Scientist: The target is a tyrosine specific protein phosphatases domain-containing protein from Pseudomonadota: MGGVILPTRLLHKTSMTAERNPRWASVVDRSGNLHRMTDSLYRSEQPLKGHIDLLKSLGVATVISFRAFHSDWRLLEEAAMRRHRIPMHTWRIRDREVEEALRHIRTAETYGAVLIHCQHGADRTGLVSAMYRMVYQGWSKEEALDELLHGGYGFHSIWKNIPHYIERLDLAAFRERLAASPAS

The starting nanobody, numbered sequentially along its chain, is: QVQLVETGGGLVQAGGSLRLSCAASGNVSNINVMGWYRQAPGKQRELVAAIPINGNAFYADSVQGRFTISRDNAKNAVYLQMNSLTPEDTAVYFCNAIRFVPSRPGGLEDYWGQGTQVTVSS

Predicted starting complex, target first:
């Protein structure tokens, strides 16, 4: 039986259709929906006790929660991590909350790596991640939306207000407000 | 337009229970979130609980474990079961419904009921 070599184009084409965009936050730990956005910024679902050792090993010094009705204080107090809470309601995104989130990430990065999270790590966390991409990394709305919707973080399609927020955003005006109001 | 009617308020002793109901009528398509807010005299209105159409409820820390929100999507109704009531729960309770409306600033419209009084005596 003679050897049969599959065409390189067929194998390459199949592989290319399955590849994840390498610019998107890379997987660190699927059990916590933990992904690395930058060398200093991570995103996840609600961290649990079993996640703390990994977060410490990654150099995470600050945890920022967007949950409106849950506190990380007990969990993170024993871990000696800095903690900040910016309550957001998934159904009603406000400019002030997003501006506060972006400022606090920058401030927190001076102390070490930062984790941002909500309940599932997909909707409120996805919105703030997209805004970080556009405001601080120069991504287009289309690029940021693509990561939000298709990056594999579990975005819930019932939150139509979240893509709408990004689509309607006047980015220049947003940047102007961000520069005018320091983090409180 | 959406109209909301609350029922179930009243006077109850501390430790007691009440069940609030709210029914939506009118243009009830695309009501994505329903919820309950409360306002005590001299205080700002605060969220108590909210429930999106997918059933994943949210609760204020002060009521977690004591209150249960539920939703009947066929009837466009929301309910709040309030157990282990304390005098600090005394307030006017307002039903809220949110429609996502892409043409509006912020992409949503809020609708509010007139409120129902809950009074918890010590």
């Amino acid at each position: 039986m003679g050897g049969v070599i599959l065409p390189t184009r067929l194998l390459h084409k199949t592989s290319m259709t399955a590849e994840r965009n390498p610019r998107w936050a890379s997987v660190v730990d699927r059990s916590g929906n933990l992904h690395r956005m930058t060398d200093s910024l991570y995103r996840s679902e609600q961290p649990l006790k079993g996640h703390i050792d990994l977060l410490k090993s990654l150099g995470v010094a600050t945890v920022i929660s967007f949950r409106a009705f849950h506190s990380d204080w007990r969990l993170l107090e024993e871990a000696a991590m800095r903690r900040h809470r910016i309550p957001m309601h998934t159904w009603r995104i406000r400019d002030r909350e997003v501006e506060e989130a972006l400022r606090h990430i920058r401030t927190a990065e001076t102390y070490g790596a930062v984790l941002i999270h909500c309940q599932h790590g997909a909707d409120r966390t996805g919105l703030v991640s997209a805004m970080y991409r556009m405001v601080y990394q120069g991504w287009s709305k289309e690029e940021a939306l693509d990561e939000l919707l298709h990056g594999g973080y579990g975005f819930h399609s019932i939150w139509k207000n979240i893509p709408h927020y990004i689509e309607r955003l006047d980015l220049a005006a947003f940047r102007e407000r961000l520069a005018a109001s320091p983090a409180s | 337009q959406v109209q909301l009617v609350e029922t179930g308020g009243g006077l109850v002793q501390a430790g007691g229970s009440l069940r609030l109901s709210c029914a939506a009528s009118g243009n009830v398509s695309n009501i994505n979130v329903m919820g309950w807010y409360r306002q005590a005299p001299g205080k700002q209105r605060e969220l108590v609980a909210a429930i999106p159409i997918n059933g994943n409820a949210f609760y204020a820390d002060s009521v977690q474990g004591r209150f249960t929100i539920s939703r009947d999507n066929a009837k466009n109704a929301v309910y709040l079961q309030m157990n282990s009531l304390t005098p600090e729960d005394t307030a006017v309770y307002f039903c809220n419904a949110i429609r996502f409306v892409p043409s509006r600033p912020g992409g949503l419209e809020d609708y509010w009921g007139q409120g129902t009084q809950v009074t918890v005596s010590s």

Colleague: Every structure and binding outcome here is predicted, not measured.

Scientist: Would G106Y, in the binder's CDR3 loop, likely compromise its hold on the target?

Colleague: Unlikely; the predicted hold tightens greatly. Glycine only grazes target H164, whereas tyrosine lies against target D95 and Y165 and hydrogen-bonds to D95. The ring probably fills unused space while its hydroxyl finds a polar partner. This candidate becomes the template, the design we build on and compare against.

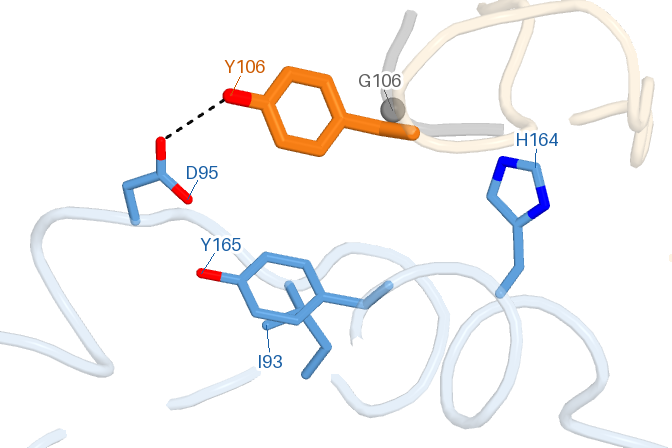
G106Y near target D95, H164 and Y165, with the old residue gray, the new one orange and target residues blue. Throughout, dashed lines are the polar contacts of just the one model drawn; the text follows the consensus of the predictions, so the two can differ.

Scientist: How would you tag P102R, in the same loop: better, worse or tie?

Colleague: Worse, by a wide predicted margin. The proline's backbone hydrogen bond to target R168 disappears, and arginine finds no lasting partner. Binder Y106 picks up target H164, but binder F100 leaves K160 and H164, and binder R104 loses its backbone bond to H164. Removing the rigid proline may reshape the loop.

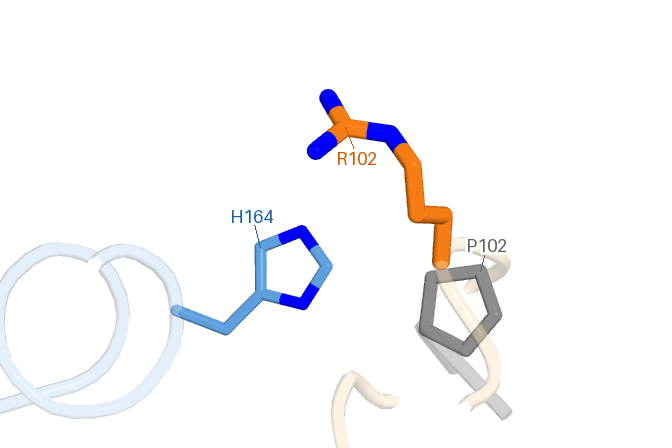
P102R beside target H164.

Scientist: Does nearby R104F leave binding unchanged?

Colleague: No, predicted binding drops sharply. Phenylalanine gives up the backbone bond to target H164 and settles against nothing. Binder F100 again loses packing, and P102 loses its bond to target R168. New contacts at target F69 and H164 apparently cannot make up for a disturbed loop.

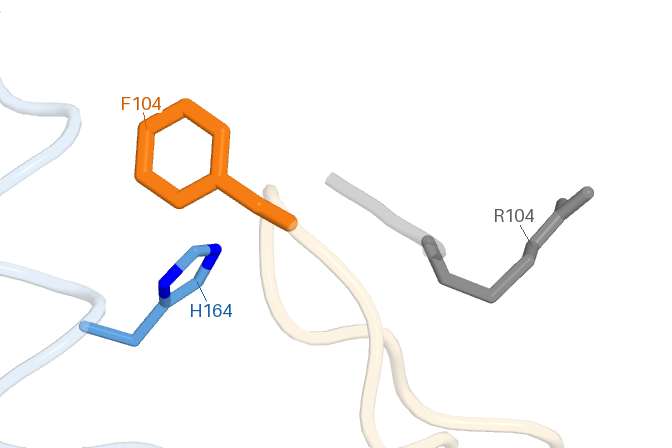
R104F near target H164, with the old binder overlaid on the new pose.

Scientist: Would I98K, earlier in CDR3, likely weaken the hold?

Colleague: Yes, severely, according to the prediction. Isoleucine rests against target W91, and with lysine the binder has no reliable placement. A positive charge probably suits neither that tryptophan's hydrophobic surroundings nor the neighboring target R92.

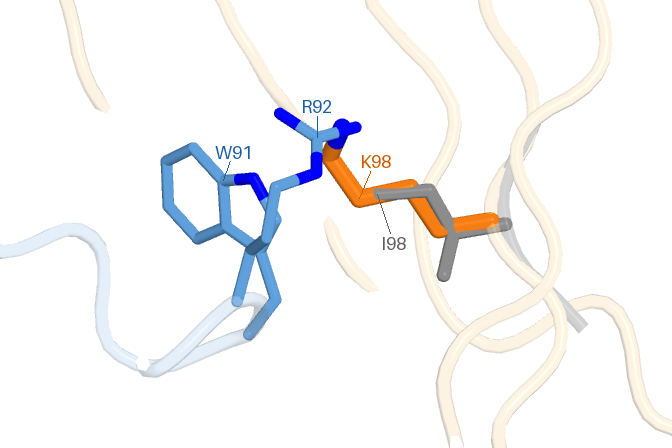
I98K overlaid on the template's pose, near target W91 and R92.

Scientist: Better, worse or tie for Y106F with G107A, both in CDR3?

Colleague: Worse, as modelled. The ring leaves target D95 and Y165 for K160, N161 and H164, while alanine loses glycine's backbone bond to H164. Hydrogen bonds to target R92 and R168 also go. The missing hydroxyl or the reduced backbone freedom could be responsible; this pair cannot separate them.

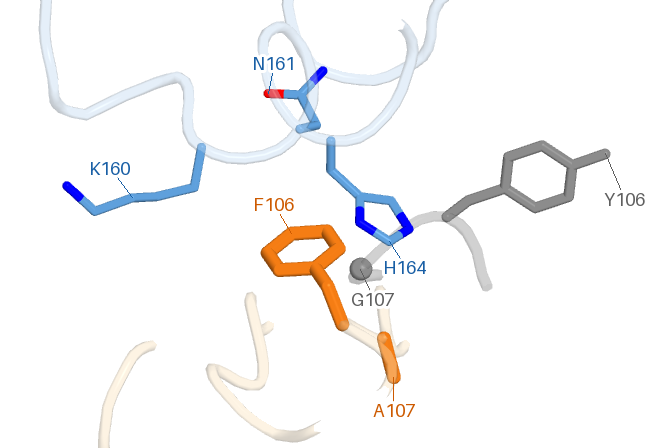
Y106F and G107A near target K160, N161 and H164, with the old binder overlaid on the new pose.

Scientist: Does P102R together with S103G leave binding unchanged?

Colleague: No, predicted binding goes up. Arginine now lies along target H164 and forms a salt bridge with E167. Where serine merely brushed target R168, glycine supplies the backbone bond that proline used to make. Since P102R alone fares badly, glycine's flexibility probably lets the arginine reach its partner. Both substitutions enter the template.

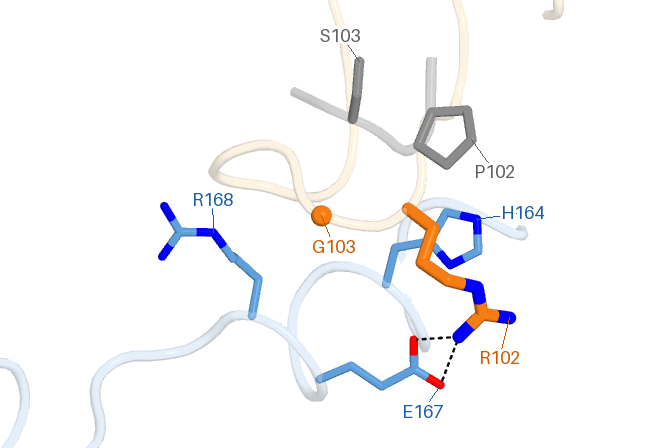
P102R and S103G with target H164, E167 and R168.

Scientist: Would F100T plus R104T, again in CDR3, likely loosen the grip?

Colleague: Yes, the expected loss is large, and no dependable binding arrangement emerges. In the template, F100 touches target W91, W159, K160 and N161, while R104 hardly reaches target R168. Losing the broad aromatic surface is the likelier cause, though neither substitution is tried alone.

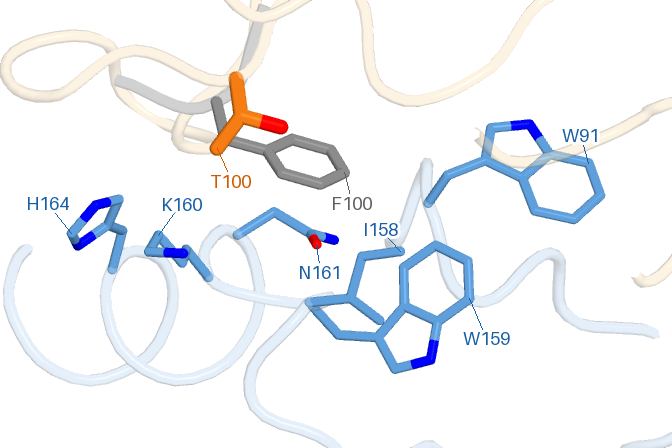
F100T among target W91, W159, K160 and N161.

Scientist: Which tag fits F58V in CDR2 with R104A in CDR3: better, worse or tie?

Colleague: Better, in the prediction. Valine keeps phenylalanine's contacts with target F69 and W91 but gives up W159, and binder framework residues A60 and D61 now meet F69. Alanine, like arginine, only skims target R168. The smaller valine may let the framework settle closer, but the credit belongs to the pair, and both join the template.

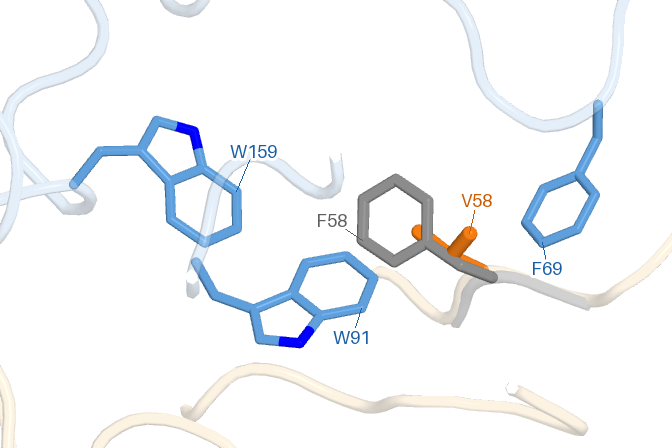
F58V with target F69, W91 and W159.

Scientist: Is binding unchanged by G107D and D110N in CDR3?

Colleague: No, computed binding falls steeply, and the binder's position becomes uncertain. D110 forms salt bridges with target R92 and R94, which neutral asparagine cannot reproduce. G107 sits lightly against target N161, H164 and Y165, where aspartate might crowd the loop. Either could do the damage.

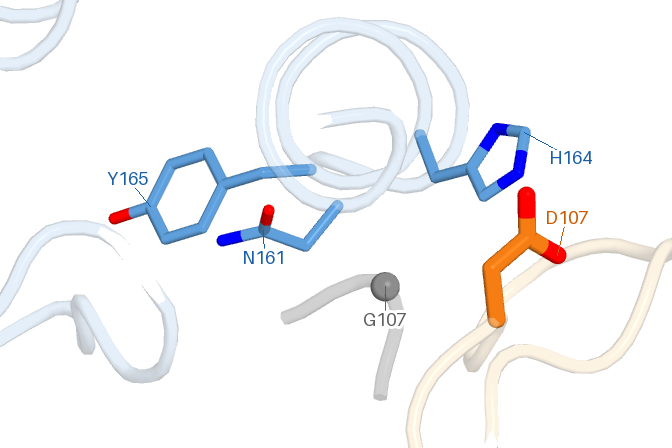
G107D overlaid on the template's pose, near target N161, H164 and Y165.

Scientist: Would Y106W likely compromise the hold?

Colleague: Unlikely; the predicted hold stays about the same. Tyrosine by now contacts target R94, D95 and Y165, and tryptophan retains R94 and Y165. Binder Y37 gains packing against target R92, while binder I98 loses it against W91. Either large ring seems to serve, and the template keeps tyrosine.

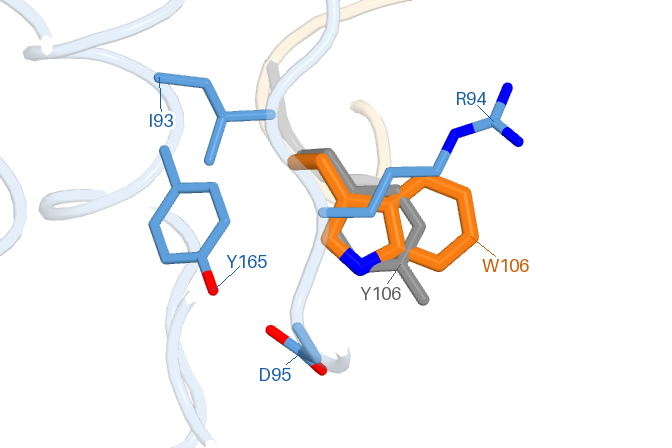
Y106W with target R94, D95 and Y165.

Scientist: Tag P52A with V58F, both in CDR2: better, worse or tie?

Colleague: A predicted tie. Alanine largely gives up proline's contact with target W159, while the restored phenylalanine reaches W159, keeps W91 and leaves F69. These hydrophobic changes may offset each other, or both may matter little. The template stands.

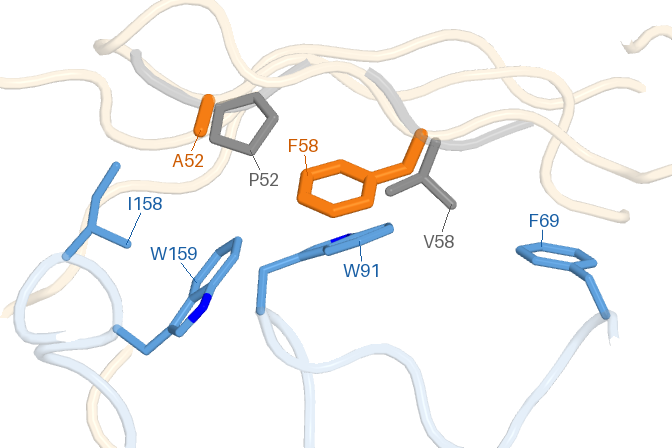
P52A and V58F with target F69, W91, I158 and W159.

Scientist: Do V101L and P105L in CDR3 leave binding where it is?

Colleague: No, it is predicted to fall a long way, with no trustworthy fit on the target. V101 has only glancing contact with target H164, as P105 does with R168, so the contacts don't explain this. One or both may support the loop's shape.

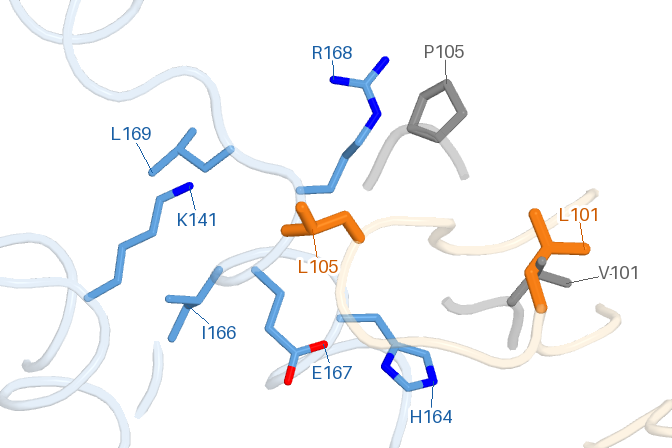
V101L and P105L overlaid on the template's pose, near target H164, E167 and R168.

Scientist: Would V33A in CDR1 with N96E at the base of CDR3 likely weaken the hold?

Colleague: Yes, the modelled hold weakens. Alanine still touches target W91, and glutamate replaces asparagine's hydrogen bond to target R92 with a salt bridge. Binder N32 gains contacts, but framework Y37 loses its bond to W91, and L47 and A60 lose packing against target W91 and F69, respectively. Those framework losses may outweigh the new charge pair.

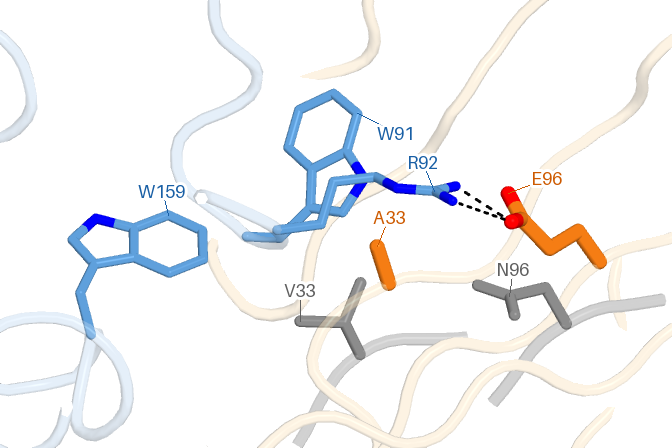
V33A and N96E with target W91, R92 and W159.

Scientist: Better, worse or tie for the CDR3 candidate with I98Y and A104F?

Colleague: Much worse, by prediction, and the binder cannot be placed with confidence. I98 nestles against target W91 and R92, where tyrosine may be too bulky. A104 scarcely meets target R168, but phenylalanine there also hurts an earlier template, so either substitution could be responsible.

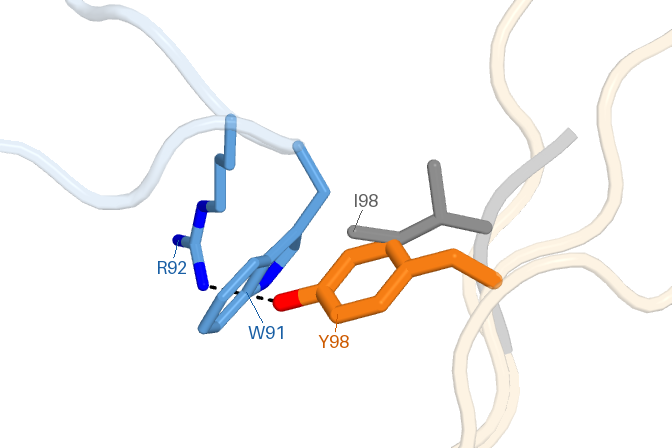
I98Y beside target W91 and R92.

Scientist: Does D110T, toward the end of CDR3, leave binding unchanged?

Colleague: No, expected binding drops heavily. The salt bridges to target R92 and R94 vanish, leaving threonine in faint contact with R94. Binder Y37 also loses its bond to target W91, and binder N54 its contact with I158. This single substitution suggests that the two arginines need a negative partner here.

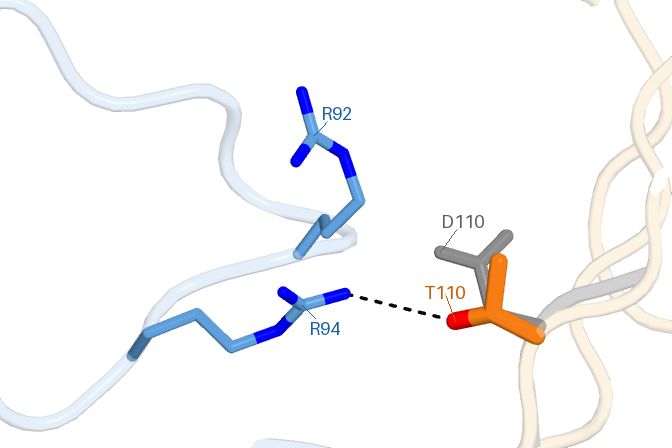
D110T beside target R92 and R94.

Scientist: Which design comes out best overall?

Colleague: The template carrying F58V, P102R, S103G, R104A and G106Y. It is predicted to bind far better than the start, with a confidently modelled interface: QVQLVETGGGLVQAGGSLRLSCAASGNVSNINVMGWYRQAPGKQRELVAAIPINGNAVYADSVQGRFTISRDNAKNAVYLQMNSLTPEDTAVYFCNAIRFVRGAPYGLEDYWGQGTQVTVSS

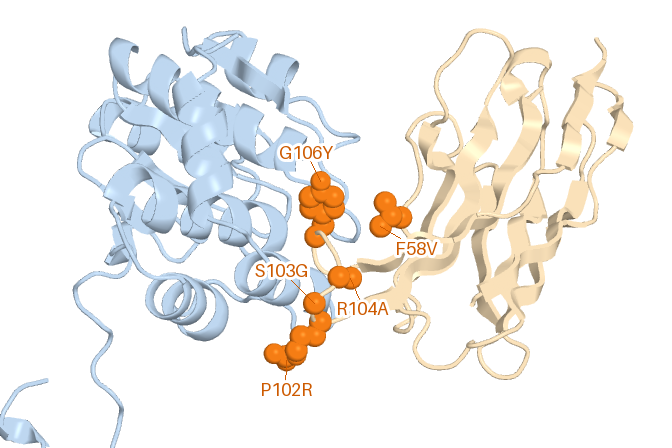
The final complex, with the target pale blue, the binder pale orange and side chains that differ from the start as orange spheres.

Scientist: So what does this target want from a binder?

Colleague: The predictions favor hydrophobic cover for target F69, W91 and W159, supplied by binder V33, L47, A50, P52, V58, I98 and the aromatic F100. They favor an acid at binder position 110 facing target R92 and R94, with Y37 and N96 adding hydrogen bonds to R92. Position 106 does best with tyrosine or tryptophan against target Y165. Arginine at 102 reaches target E167 when glycine accompanies it at 103.

They disfavor lysine at 98, losing the charge at 110, phenylalanine at 104, and arginine at 102 without that glycine. Paired substitutions also suggest caution about shrinking F100 or enlarging V101, P105 and G107, since even residues with little target contact may hold CDR3 in the shape this surface needs.